Substitutions in a minibinder against a peptidylprolyl isomerase

The target, a peptidylprolyl isomerase from Alphaproteobacteria: MKARFQTECGEFEIRLFLKEAPRTAGYFRDLISKGALDGSFFFRIVGSENASMRKENPIEVIQGGLREEDAQPVAPIAHEPTSQTGLSHKKWTLSTARHGAGETFGSFFICMRDEPELDYGGKRHPDGLGFAAFGEVVSGFETVNRIYERREAEEFLKNQIVITRCALV

The starting 84-residue minibinder: ESKYEKKAKDLISEMLEILQLLAGSKNKKGMSPAKKLKLQIQFKKKAKEAEKEIAKIKDPAVRKALEEALEEVIKMAELLFGGI

Predicted structure:
């Protein structure tokens, strides 16, 4: 199952891994089907030159979707670690931001490089459970690169990038 | 304790206060996006200042302990600000 993002930088498409990560991919599928990501933003971009204060286990991602203050209350979903799903955080992988295990709030990120420290047993999250990968970019890679090139001196964008529409295709 | 050690501890304490403000709004209608951004910018400024003060500490054991404390507060902030 695929979803198409229309952004001010162009369009790209993702595949949702509904077989491998049914809870996490299903959660984002349901958000997309309700139009919940329409009018949301890419609001944070982390690159090597702006990976601001943290020296250990830096990441390179673009992050978008719902911010926690905009998320509707949602029951936690059981965490789907990469050790369970067989997925891994490679360049172009979509994964969900979280606080505790399963505490997603509708924010996703796209890996701009291989990020093994986001997998189960990795060191990015202090609980060692990693992040729940749920999809990958399958077309419009040049659009995703254009979004990444909009990174600023700070990780959180002053000039956020609007997602005008996100729909299942 | 040196003046650099005291200032670094004060900056780290102020950074923790910012995190407490942000965490207190987590599960309720929170502060505005503009206020969150302002606090995140203040947090980063304090982190940079703390790093500079820690670098001036002569005792390597004290310097290392404060470097580790600073890094832990930064890790907490990144998860709180963005969930990653």
């Amino acid at each position: 199952m695929k979803a198409r993002f229309q952004t001010e930088c162009g369009e790209f498409e993702i595949r949702l891994f509904l077989k491998e990560a049914p809870r996490t991919a299903g959660y984002f599928r349901d958000l997309i089907s309700k139009g919940a990501l329409d009018g949301s933003f890419f609001f944070r971009i982390v690159g090597s030159e702006n990976a601001s204060m943290r020296k250990e286990n830096p990441i390179e991602v673009i992050q978008g979707g719902l911010r926690e203050e905009d998320a509707q209350p949602v029951a936690p979903i059981a965490h789907e670690p990469t050790s369970q799903t067989g997925l891994s955080h490679k360049k172009w992988t979509l994964s969900t931001a979280r606080h505790g295990a399963g505490e997603t709030f509708g924010s996703f990120f796209i890996c701009m490089r291989d990020e093994p420290e986001l997998d189960y047993g990795g060191k990015r999250h202090p609980d060692g459970l990693g992040f729940a990968a749920f999809g990958e970019v399958v077309s419009g890679f040049e659009t995703v690169n254009r979004i990444y090139e909009r990174r600023e001196a700070e990780e959180f964008l002053k000039n956020q990038i609007v997602i005008t529409r996100c729909a299942l295709v | 304790e040196s003046k650099y050690e005291k200032k670094a501890k004060d900056l780290i304490s102020e950074m923790l206060e910012i995190l407490q403000l942000l965490a207190g709004s987590k599960n309720k209608k929170g502060m505005s996006p503009a206020k969150k951004l302002k606090l995140q910018i203040q947090f980063k400024k304090k982190a940079k200042e703390a790093e500079k003060e820690i670098a001036k500490i002569k005792d390597p054991a004290v310097r290392k302990a404060l470097e580790e404390a600073l890094e832990e507060v930064i890790k907490m902030a990144e998860l709180l600000f963005g969930g990653i």

The binder meets the target mainly through its second and third helices and a short tail. The site includes a loop carrying target M53, R54, K55 and E56, another carrying E154, E155 and F156, and a hydrophobic pocket formed by I59, F109, L118 and F131. All structures and binding changes described here come from computation, not experiment. Each mutant is made from and compared with the current lead, initially the starting design.

Mutant 1. I74F enlarges a helix 3 residue that rests against target M53 and R54. The substitution is predicted to be harmless, and the lead stands. The ring keeps both partners, while binder F81 gains target M53, binder A47 loses it, and binder E51 and E78 lose salt bridges to target K55 and R54. The extra bulk seems to rearrange the interface without net benefit.

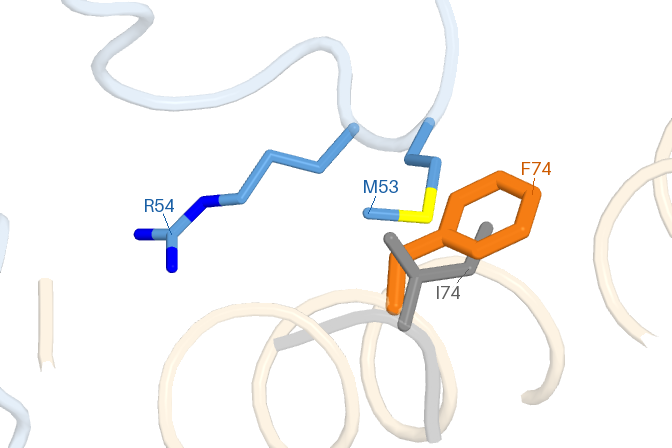
I74F beside target M53 and R54, with the old side chain gray, the new one orange and target residues blue. In every panel, a dashed line is a polar contact in that particular model; the text follows the consensus of the predictions, so the two can differ.

Mutant 2. I84F alters the binder's last residue, which sits among target I59, F109, L118 and F131 and hydrogen bonds through its backbone to target R44 and R124. The result is a large predicted loss. The mutant cannot be placed reliably, perhaps because a rigid ring fits this pocket poorly.

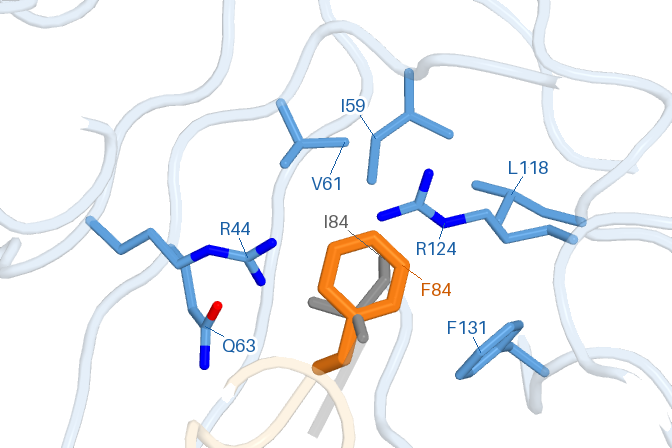
I84F with target residues including I59, L118 and F131.

Mutant 3. K75W replaces a helix 3 lysine that lies along target R54 and E56, close to the like charge of the first and salt bridged to the second. Predicted affinity falls. The binding geometry is uncertain, but tryptophan cannot pair with E56, which may outweigh any relief of repulsion from R54.

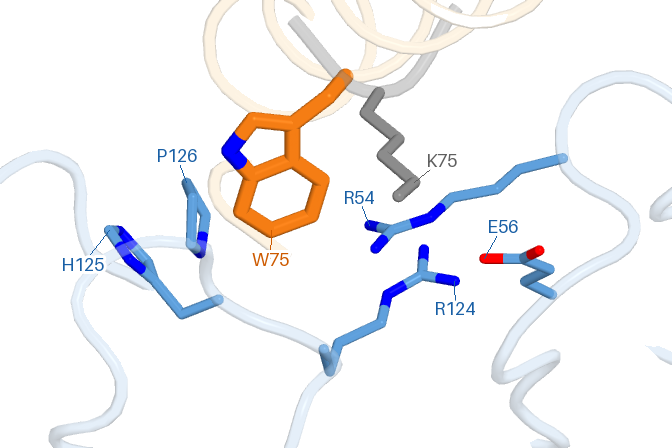
K75W near target R54, E56 and P126.

Mutant 4. K44Y removes a helix 2 lysine that touches target M53 and forms a salt bridge with target E154. This is predicted to be tolerated, with no advance on the lead. The tyrosine meets target F156 instead and binder I41 reaches target K158, while binder F43 and A47 leave target M53. New packing plausibly offsets what is lost.

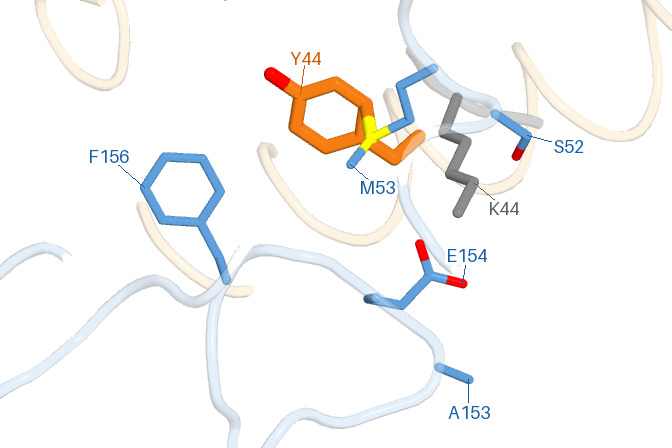
K44Y with target M53, E154 and F156.

Mutant 5. E78W changes a helix 3 glutamate that bridges to target R54 and R124 and lies near the like charge of target E155. The mutant is a poorer predicted binder. No dependable arrangement emerges; a bulky neutral ring would presumably leave both arginines without their acidic partner.

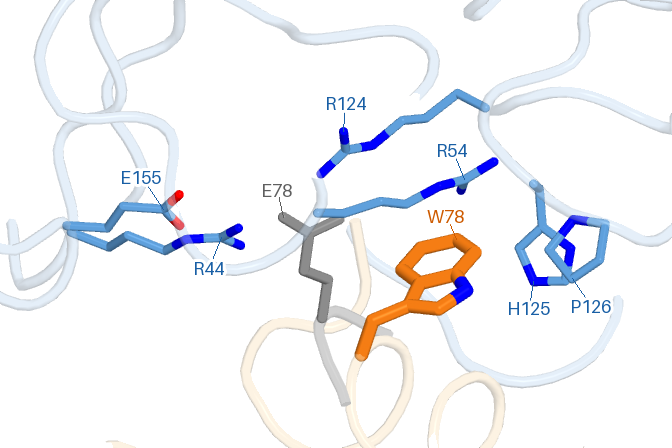
E78W among target R54, R124 and E155.

Mutant 6. P33E/I74E puts acids in place of a helix 2 proline that only grazes target E69 and the isoleucine against target M53 and R54. The pair is predicted to be very damaging, and the complex is poorly defined. Repulsion from E69 or lost hydrophobic contact with M53 could be responsible, and the two cannot be separated.

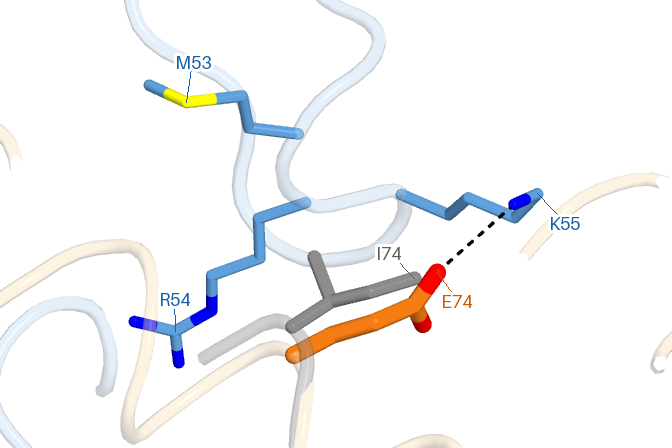
I74E next to target M53, R54 and K55.

Mutant 7. E51D/E78R shortens the helix 2 acid paired with target K55 and reverses the charge facing target R54 and R124. Predicted affinity falls sharply. There is no trustworthy model of the contacts. An arginine placed between two others is the likelier culprit, although neither substitution is tested alone.

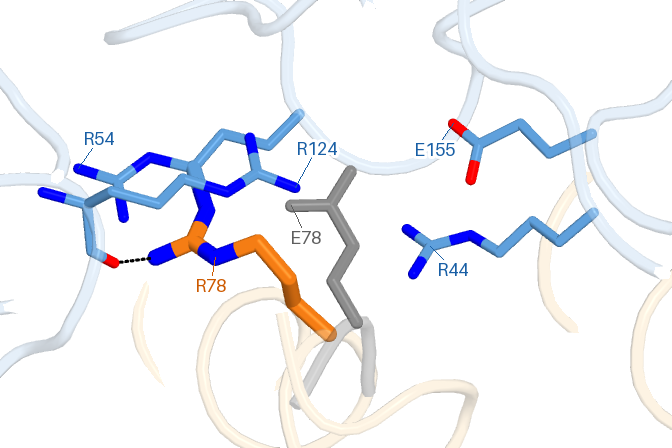
E78R with target R44, R54, R124 and E155.

Mutant 8. I84Q puts an amide on the terminal residue that occupies the pocket of target I59, F109, L118 and F131. It is predicted to be very harmful. The binder has no settled position, consistent with the cost of burying a polar group among hydrophobic side chains.

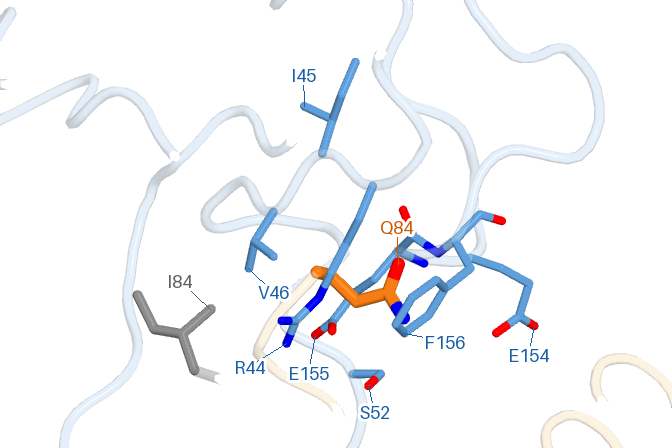
I84Q laid onto the earlier design's pose, with target residues including R44, I45, V46 and F156.

Mutant 9. I84L keeps the size and hydrophobicity of the residue in that pocket but moves its branch point. The outcome is a predicted loss, though smaller than with phenylalanine or glutamine. Placement is again uncertain. Together these mutants suggest that the pocket selects for isoleucine's shape as well as its nonpolar character.

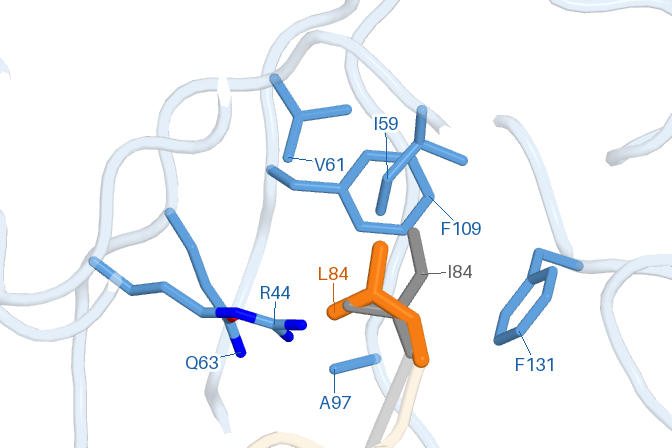
I84L with target residues including I59, A97, F109 and F131.

Mutant 10. K44H/F81D replaces the lysine contacting target M53 and E154, along with a helix 3 phenylalanine that leans on target F156. This is a much poorer predicted binder, with no reliable bound structure. Since position 44 accepts tyrosine, suspicion falls on exchanging an aromatic contact for a charge at 81, but histidine may also contribute.

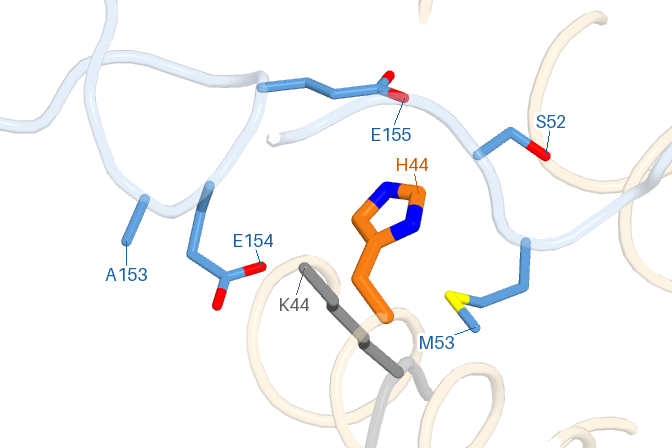
K44H near target M53, E154 and E155.

Mutant 11. Q40Y/E51D changes a helix 2 glutamine touching target F156 and the glutamate paired with target K55. Predicted affinity rises substantially, and the mutant becomes the current lead. Binder Y40 lies against target M53 and F156 and hydrogen bonds to target E155, while binder D51 keeps the salt bridge. A ring with a hydroxyl would suit this mixed surface, but the gain can be assigned only to the pair.

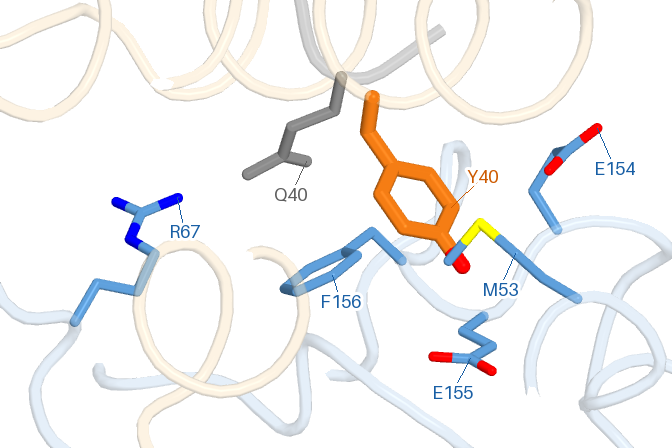
Q40Y with target M53, E155 and F156.

Mutant 12. I41Y alters a helix 2 residue with no consistent target contact. The substitution is predicted to be harmless but brings no benefit, so it is not kept. The tyrosine reaches target E154, apparently too peripheral a contact to matter.

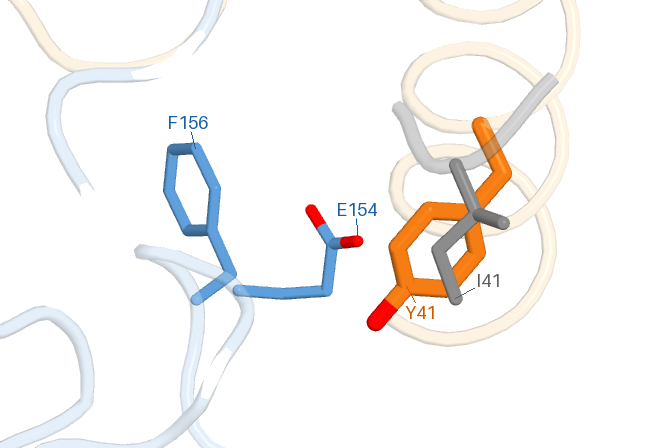
I41Y beside target E154 and F156.

Mutant 13. K75L puts an aliphatic side chain in place of the lysine that flanks target R54 and pairs with target E56. It is predicted to be damaging. Leucine touches target R54 and P126 but gives up the salt bridge, and binder E71 loses contact with target K55. As with tryptophan, nonpolar surface seems a poor substitute for the positive charge.

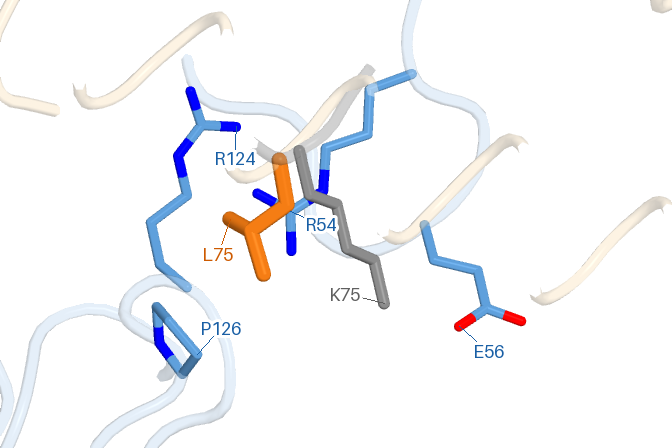
K75L with target R54, E56 and P126.

Mutant 14. E78D shortens the acid that bridges to target R54 and R124 near target E155. This is predicted to be advantageous and is carried forward as the current lead. Aspartate keeps both salt bridges and adds a hydrogen bond to target S52. Binder K48 and D51 now touch target M53 while binder F43 leaves it, and binder K75 no longer crowds the charge of target R54. Unlike tryptophan or arginine, aspartate preserves the negative charge, and its shorter reach may let the helices seat better.

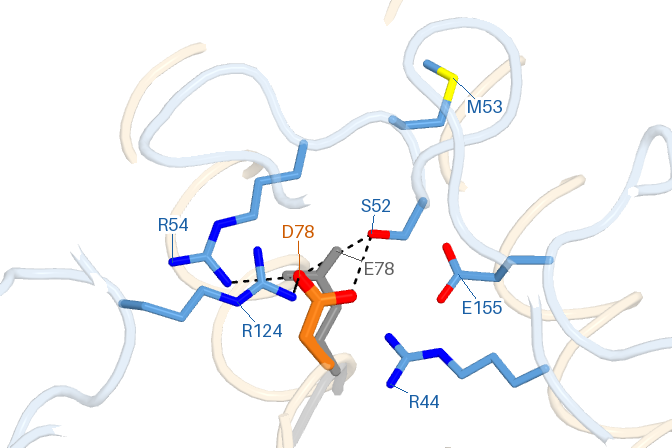
D78 replacing E78, with target S52, R54, R124 and E155.

Mutant 15. I84F is tried in the new lead, where the isoleucine still contacts target I59, F109, L118 and F131 and its backbone bonds to target R124. Once more there is a large predicted loss and no well-defined complex. The changes elsewhere do not appear to make the pocket more accepting of a ring.

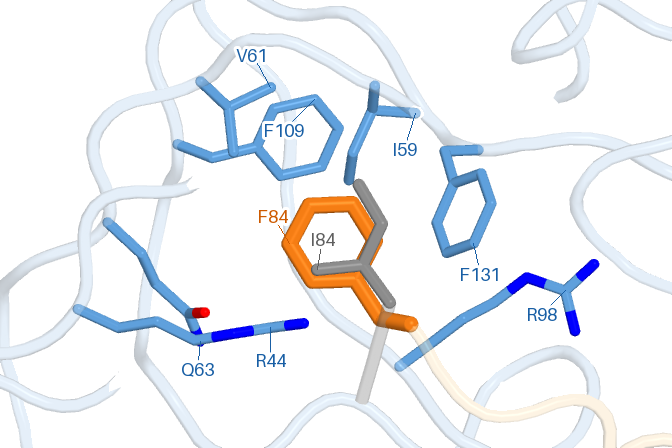
I84F with target residues including I59, F109 and F131.

Mutant 16. K44R/G82P changes two binder residues. The lysine now pairs with target E154 and hydrogen bonds to the backbone of target N50 and A153; the glycine, at the end of helix 3, bonds through its backbone to target Q63. The combination is predicted to be very harmful. The arginine shifts to target M53 and E155, and the proline keeps the Q63 bond while touching target R44 and F156. Binder K48 gains a salt bridge to target E154, but binder K36 loses its bridge to target E69, and binder P33 and E71 lose target R67 and K55. These exchanges do not clearly explain so large a drop. Proline may strain the turn into the tail, though its effect is not isolated.

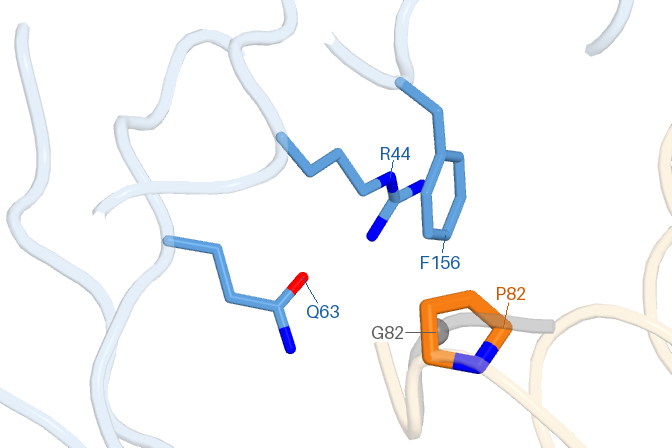
G82P with target R44, Q63 and F156.

Mutant 17. P33F replaces the helix 2 proline, which in the current lead touches target R67 and E69. The substitution is predicted to be helpful and is kept. The ring nestles among target F43, R67, F156 and Q160. Binder K36 gains packing against target E69, while binder K44 loses its packing against target E154. Phenylalanine probably covers a partly aromatic patch that proline is too small to reach.

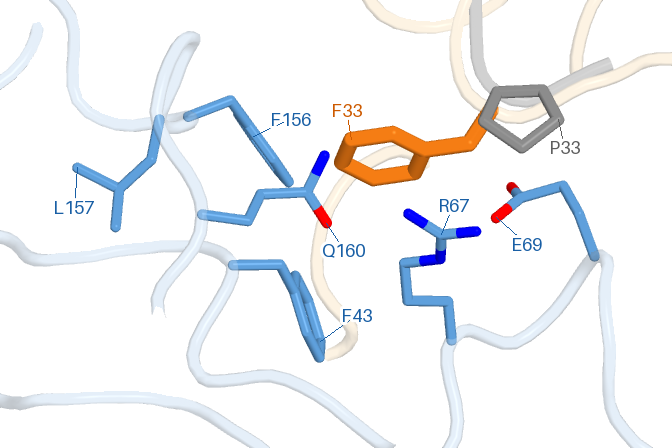
P33F with target residues including F43, R67, F156 and Q160.

The best design overall carries P33F/Q40Y/E51D/E78D. It is a much better predicted binder than the starting design, and its interface is modelled with confidence.

The final sequence: ESKYEKKAKDLISEMLEILQLLAGSKNKKGMSFAKKLKLYIQFKKKAKEADKEIAKIKDPAVRKALEEALEEVIKMADLLFGGI

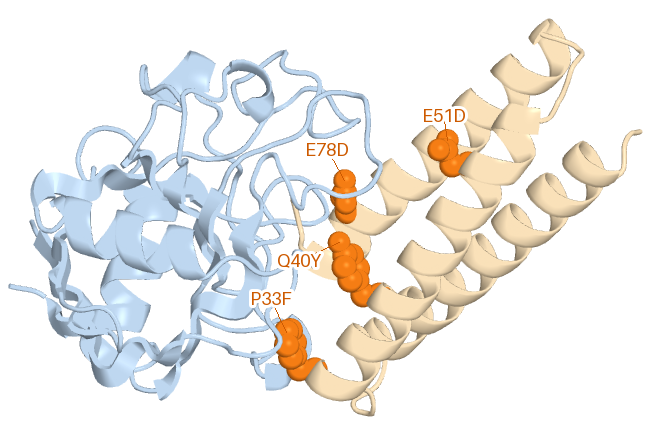
The final complex, with the target pale blue, the binder pale orange and side chains that differ from the start as orange spheres.

The predictions favor a binder that ends in isoleucine at 84, filling the pocket of target I59, F109, L118 and F131. They favor an acid at 78 for target R54 and R124, preferably aspartate, and lysine at 75 for target E56. Around target F156 they favor aromatic side chains: binder F33, the original F81, and Y40, whose support comes only together with D51 opposite target K55. Binder position 74 accepts isoleucine or phenylalanine against target M53, and tyrosine at 41 or 44 makes little predicted difference.

The predictions argue against phenylalanine, glutamine or even leucine at 84, and against trading the charges at 75 or 78 for hydrophobic bulk. Arginine at 78, acids at 33, 74 or 81, and proline at 82 also look unfavorable, although each was tested only alongside another substitution.